# A minibinder for a DinB-like protein

The target is a DinB-like domain-containing protein from Cytophagales, possibly a single domain of the full protein.

Target sequence: MRVEVDRITSLLTAIYDGEAWHGPSTQEILTGITPEMAVFRPSPTVHNIAELAVHLTNWRIFVLEKLTDSVSFDIILNSEADWSVINELTDDKWQEILDNLQETQEELVETLGRISSHKLNDQVPGRRYNYYTLLHGMLHHEAYHSGQMAHLKKMLV

Starting binder, 65 residues: MKVERLTKRRMKFVIRLVLKIAEKEGITDPDSMLRLYERLVEKYFGQLVPEDEREEVRRVFEKYQ

Folding the sequences together gives this model.
């Protein structure tokens, strides 16, 4: 039975691709962002849009690894895998960041299409929570960071 | 410890991480990048890198010279 997984997948698709119920999707926010806009930050301690995009990609990889039952994979908090520092970007490198974000979303949706709702009750390997919590947490995580991206974008108008 | 090729997703993850760390630390030579790649594969996936993958990845790092 897949109804609950399909519902979560629809929410993850909507927050990234649109149409998100209560605001712009991640893709809509990123539309028209240039490399110069992507590296903008209002102060030295604020993550910019480029860093937020890489951060979303890497945490999607964490979820993908856990969906394939990897016990050992983890992202060390505040490491380069958690947060890169990106102060300058070429057009090509910015396009690579966007492509990686798109590719990991596609892989996530494909992977979720192959699991049953029974897996939602399983404990995530190496964690003290289940896949239900992981996937809803991922949805909340993207909403949280896409809101930060949208706010940064507004500062550039 | 297993000697096994990484999946495409895992290989791309490690390569991107090597490139970010190398940029930050001023590492420019492909041999040093490859050693970092091997260390990170072991760290994140508990695996050793087979020779055919080493050669493939070395060529990727040579393009970033």
């Amino acid at each position: 039975m897949r109804v609950e997984v399909d519902r979560i997948t629809s929410l993850l698709t909507a927050i990234y691709d649109g149409e998100a119920w209560h605001g712009p999707s991640t893709q809509e926010i990123l539309t028209g962002i240039t490399p110069e806009m992507a590296v903008f930050r209002p102060s030295p301690t604020v993550h910019n849009i480029a860093e937020l995009a890489v951060h979303l990609t890497n945490w999607r990889i964490f979820v993908l690894e856990k969906l394939t039952d990897s016990v050992s994979f983890d992202i060390i908090l505040n490491s380069e895998a958690d947060w890169s520092v990106i102060n300058e970007l070429t057009d090509d490198k910015w396009q690579e960041i966007l492509d990686n974000l798109q590719e990991t979303q596609e892989e996530l949706v494909e992977t979720l299409g192959r699991i049953s709702s029974h897996k939602l009750n399983d404990q995530v390997p190496g964690r003290r929570y289940n896949y239900y919590t992981l996937l809803h947490g991922m949805l909340h995580h993207e909403a949280y960071h896409s809101g930060q991206m949208a706010h940064l974008k507004k500062m550039l108008v | 410890m297993k000697v096994e090729r990484l999946t495409k997703r895992r290989m791309k993850f490690v390569i991107r991480l090597v490139l970010k760390i190398a940029e930050k630390e001023g590492i420019t030579d492909p041999d040093s990048m490859l050693r970092l790649y091997e260390r990170l594969v072991e760290k994140y996936f508990g695996q050793l890198v087979p020779e055919d993958e080493r050669e493939e990845v070395r060529r990727v790092f040579e393009k970033y010279q």

The target's site combines a helical surface, including I61, L64, E65, E103 and E107, with loop residues such as F73, E80, A81 and S84. It thus offers nonpolar patches among acidic side chains. All structures here are computed, and every change in binding is a model's prediction rather than a measurement.

Each mutant is made from, and compared with, the best design so far, called the template. Replacements are always in the binder.

1. Does replacing L with G at position 17 and I with V at position 21 make a better binder? No, it is predicted to be far poorer. In the template's first helix, L17 rests against target E80 and A81, and I21 against E80. The mutant cannot be placed reliably on the target. Both replacements remove nonpolar surface, and glycine may also loosen the helix.

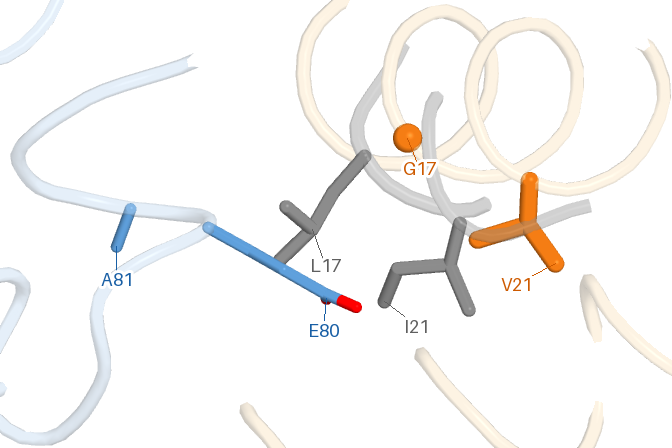
Replacements L to G at position 17 and I to V at position 21 near target E80 and A81, with old side chains gray, new ones orange and target residues blue. Throughout, dashed lines are the polar contacts of just the one model drawn; only those that persist from model to model count as bonds in the text.

2. Is predicted binding up, down or flat after Y to F at position 44? Up. In the binder's second helix, either ring lies against target F73, but F44 adds hydrogen bonds from its backbone to target S72 and the backbone of F73. Elsewhere, binder R16 gains a hydrogen bond to target N58, while binder F13 leaves target A81. Losing the hydroxyl may let this design settle differently against the loop. The mutant becomes the template.

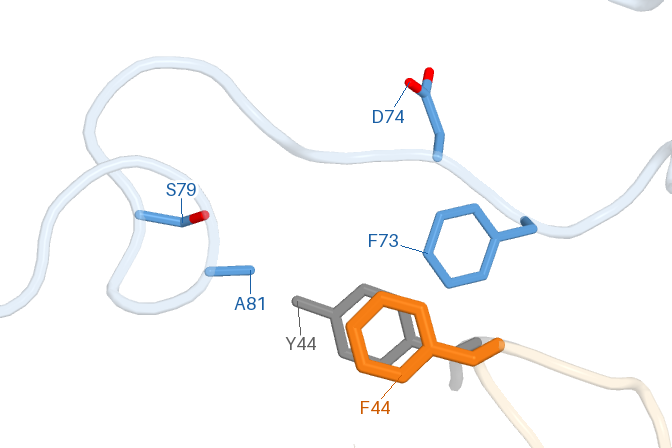
Y to F at position 44, with target F73, D74, S79 and A81.

3. Would a mutant with F to S at position 13 and F to T at position 45 bind less well? Yes, far less well, by prediction. Binder F13 contacts target N58, I61 and F73, and binder F45 meets E65 and F73. With small polar side chains in both places, no dependable binding arrangement emerges, suggesting that one or both rings anchor the interface.

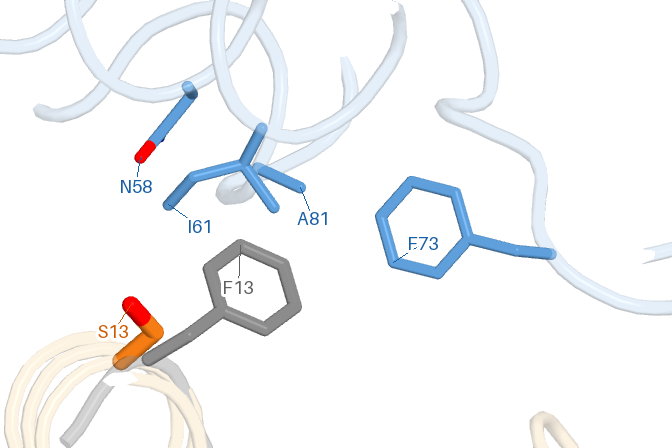
F to S at position 13, overlaid on the template's pose, with target N58, I61, F73 and A81.

4. What is the expected effect of K to M at position 43 and F to Y at position 44? They are expected to diminish binding. Binder K43 grazes target S72 and I76, and M43 only I76. Y44 keeps its contact with target F73 but loses both backbone hydrogen bonds, while binder F13 regains target A81. The lost bonds may matter, but so may the methionine.

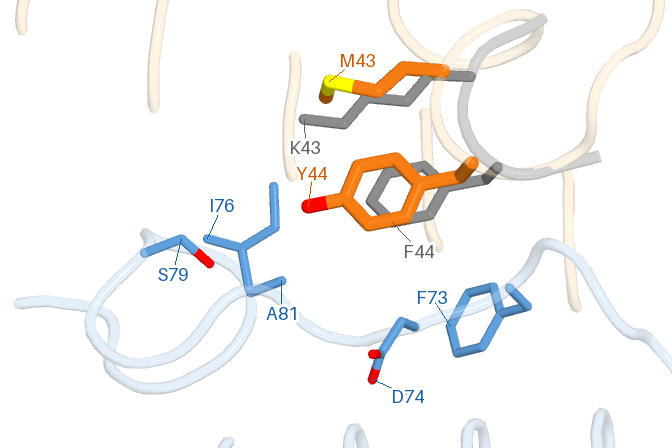
K to M at position 43 and F to Y at position 44, with target F73, I76 and A81.

5. How is binding affected by L to V at position 17 and K to Q at position 20? Very positively, in the prediction. V17 keeps leucine's contacts with target E80 and A81. Q20, like lysine, lies against target S84 and hydrogen-bonds to the backbone of V85, but also reaches E80. Binder F13 loses contact with target N58. The smaller pair may fit the loop more snugly, though neither can be credited alone. Both enter the template.

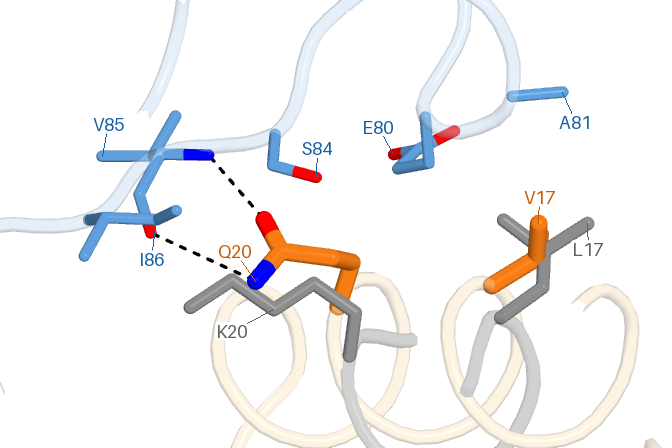
L to V at position 17 and K to Q at position 20, with target E80, A81, S84 and V85.

6. Does R to E at position 10 make a better binder? No, a far poorer one is predicted. R10, in the binder's first helix, forms a salt bridge with target E65. The mutant has no reliable placement, probably because glutamate turns that attraction into repulsion.

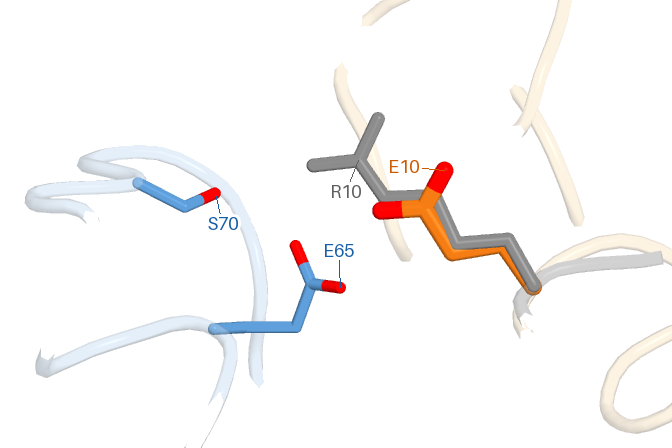
R to E at position 10, with target E65 and S70.

7. Is predicted binding up, down or flat after R to H at position 10 and V to Y at position 17? Sharply down. The model finds no convincing way to seat this mutant. Histidine, shorter and mostly neutral, is unlikely to preserve the salt bridge to target E65, and tyrosine may crowd target E80 and A81, where valine fits.

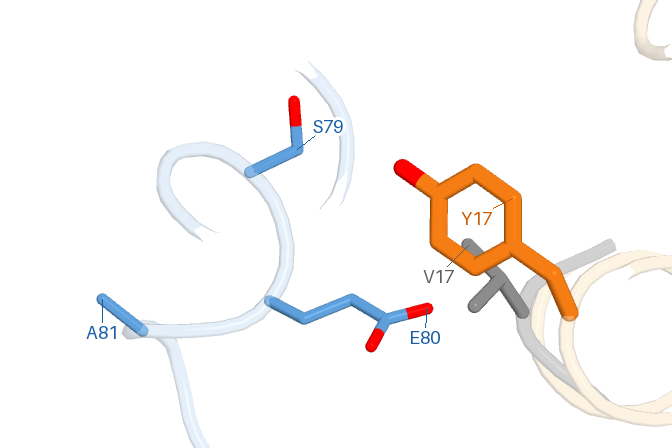
V to Y at position 17, with target S79, E80 and A81.

8. Would E to R at position 4 and E to P at position 42 weaken binding? Yes, the predicted loss is large. Neither position touches the target steadily, before or after. Yet binder R9 loses target I61 and binder V17 loses E80, although binder F13 regains N58. Proline may distort the second helix, or the charge reversal in the binder's loop may act indirectly.

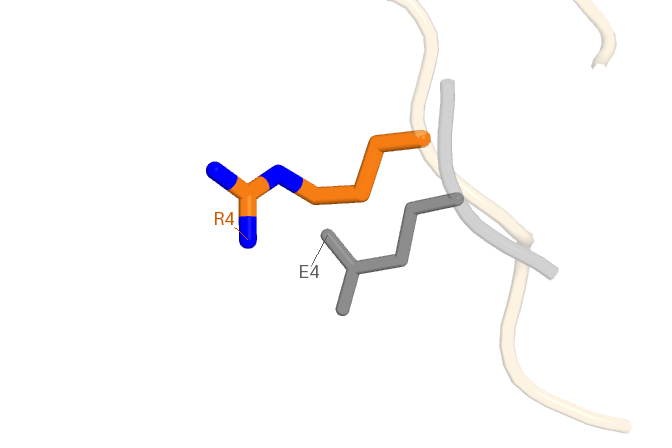
E to R at position 4, with no target residue close enough to draw.

9. What is the expected effect of R to K at position 9 and Q to I at position 20? They are expected to diminish binding greatly. Binder R9 lies along target I61, L64 and E107 and forms salt bridges with E65 and E107. The mutant sits differently, with K9 pairing with target E106 and E110, and I20 meeting N100 instead of the loop. Lysine lacks arginine's broad charged group and isoleucine's side chain cannot hydrogen-bond, so either could prompt the shift.

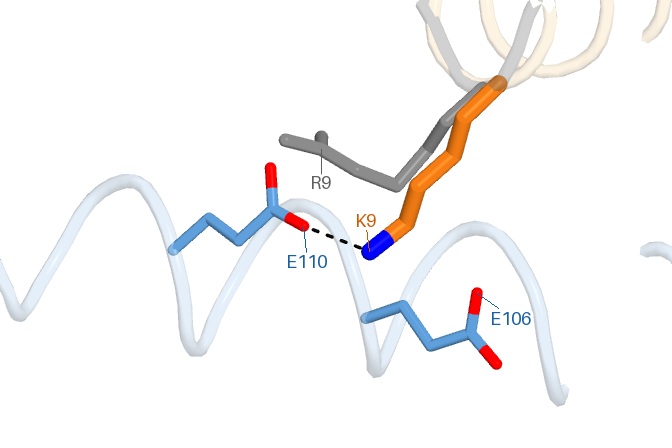
R to K at position 9, with the template overlaid on the mutant's pose near target E106 and E110.

10. How is binding affected by S to E at position 32? Hardly at all, by prediction. This second-helix position makes no lasting target contact with either side chain, which probably explains why the added charge is tolerated. The template keeps serine.

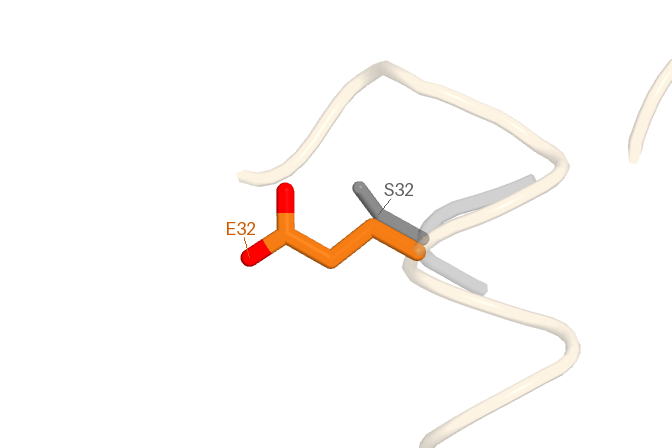
S to E at position 32, with no target residue close enough to draw.

11. Do F to W at position 13 and I to S at position 21 make a better binder? No, it is predicted to be poorer. W13 retains target I61 and F73, adding contact with A81 and a hydrogen bond to N58. However, S21 only brushes target E80, and binder F44 loses its hydrogen bond to S72. The bulkier ring may shift its neighbors, or serine may cover too little surface.

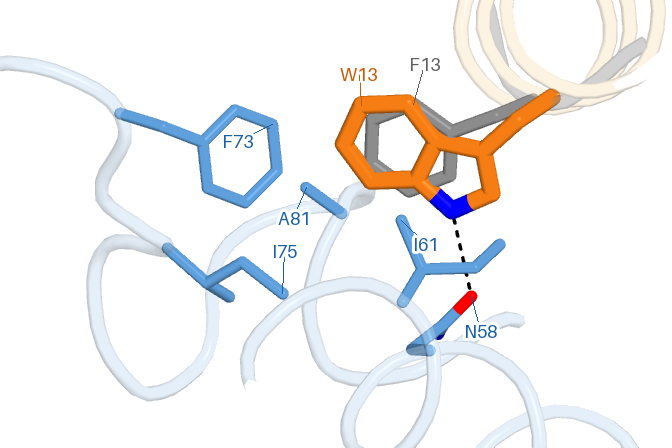
F to W at position 13, with target N58, I61, F73 and A81.

12. Is predicted binding up, down or flat after R to H at position 9 and Q to K at position 20? Far down. The mutant's position on the target is uncertain. Histidine probably cannot reproduce arginine's salt bridges to target E65 and E107. Earlier templates dock with K20, which casts more suspicion on position 9 without isolating it.

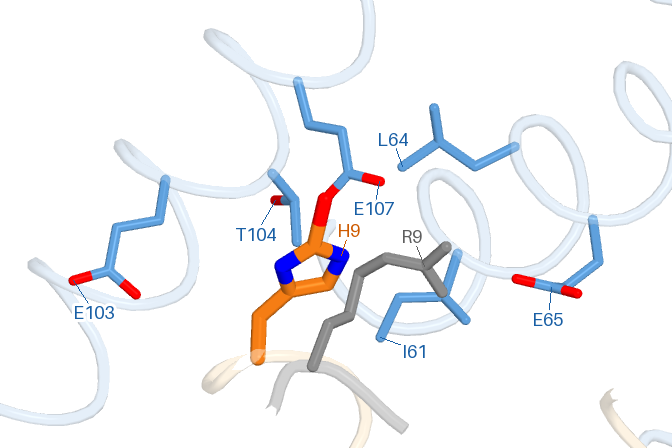
R to H at position 9, with target I61, L64, E65 and E107.

13. Would a mutant with E to V at position 4 and K to M at position 43 bind less well? Yes, much less well, in the model. Position 4 still makes no steady contact, and M43 skims target S72 but no longer I76. Binder R9 loses target I61, while binder F44 gains A81. These small changes do not explain so large a drop.

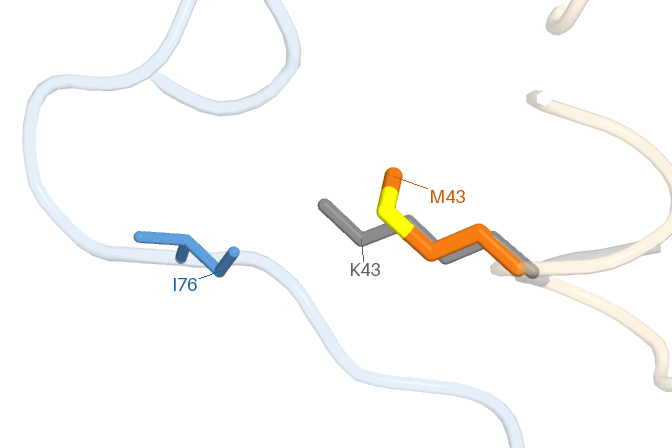
K to M at position 43, with target I76.

14. What is the expected effect of E to L at position 23 and E to R at position 25? They are expected to enhance binding. Neither first-helix glutamate contacts the target steadily. Afterward, L23 just reaches target V85 and R25 remains free. The contacts explain little, but a more positive binder may suit this acidic site. Both replacements join the template.

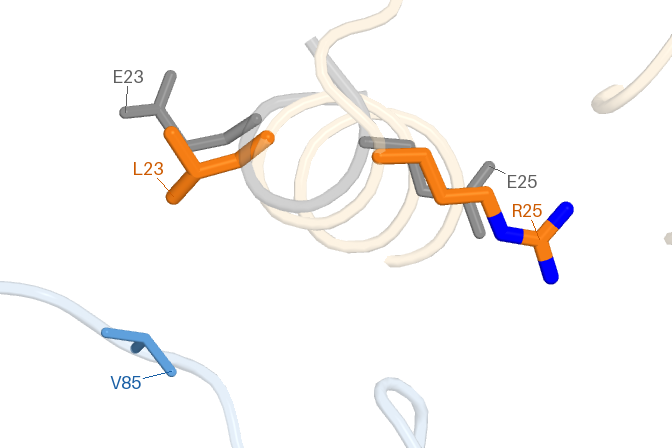
E to L at position 23 and E to R at position 25, with target V85.

15. How is binding affected by F to L at position 13 and K to R at position 24? Very negatively, according to the prediction. L13 still meets target I61 and F73, and R24 keeps the salt bridge to target E80 while also resting against it. The contacts do not account for the loss, though leucine may fill the space less well than a flat ring.

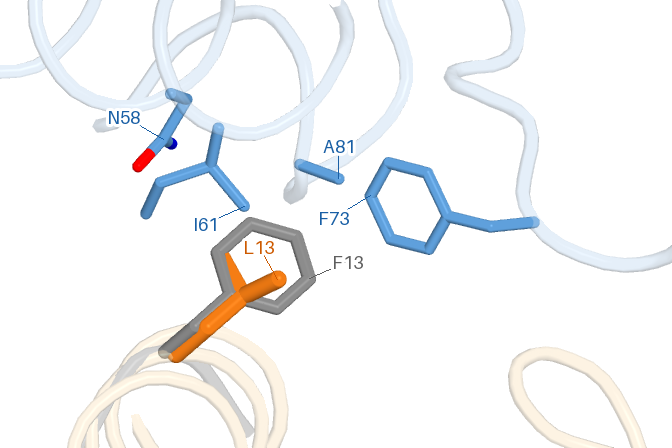
F to L at position 13, with target N58, I61, F73 and A81.

16. Does F to Y at position 44 make a better binder than the current template? No, they are predicted to be on par. Y44 loses the hydrogen bond to the backbone of target F73 but keeps its packing there and the bond to S72. Compared with mutant 2, this suggests that the hydroxyl's cost depends on the rest of the binder. F44 stays.

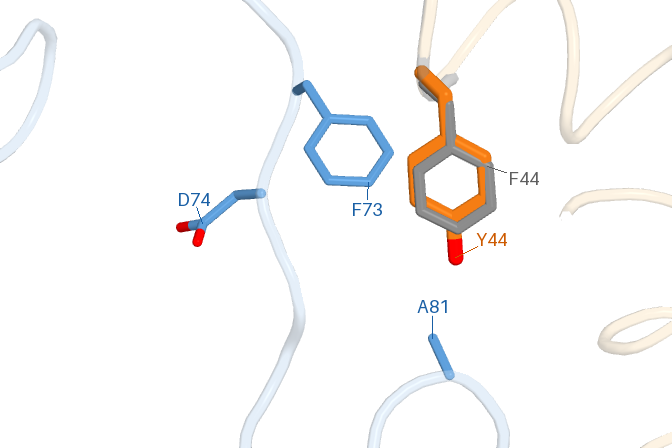
F to Y at position 44, with target F73, D74 and A81.

The best design is mutant 14, which has a confidently modelled interface and is predicted to bind far better than the start. It carries L to V at position 17, K to Q at 20, E to L at 23, E to R at 25 and Y to F at 44.

Final sequence: MKVERLTKRRMKFVIRVVLQIALKRGITDPDSMLRLYERLVEKFFGQLVPEDEREEVRRVFEKYQ

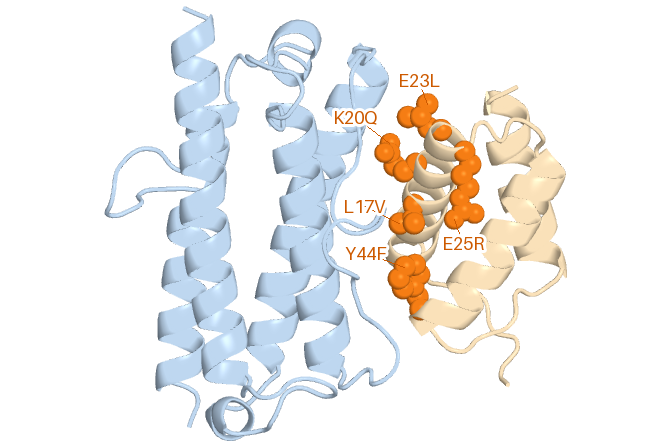
The final complex, with the target pale blue, the binder pale orange and side chains that differ from the start as orange spheres.

The predictions favor positive binder residues facing the target's glutamates: R9 at E65 and E107, R10 at E65, K12 at E103 and K24 at E80. They also favor aromatic rings around target F73, with phenylalanine at binder positions 13 and 45 and phenylalanine or, in the final design, tyrosine at 44. Along the target's loop from E80 to V85, the preferred binder combination is compact V17, hydrogen-bonding Q20 and nonpolar I21, with L23 and R25 replacing nearby acids. Binder R16 and Y64 hydrogen-bond to target N58 and K93, though, like K12, they are never varied.

The clearest thing to avoid is a negative charge at binder position 10. On evidence from paired replacements only, the predictions also discourage replacing R9 or F13, putting glycine or tyrosine at 17, shrinking I21 or F45, and peripheral changes such as proline at 42, methionine at 43 or the loss of E4.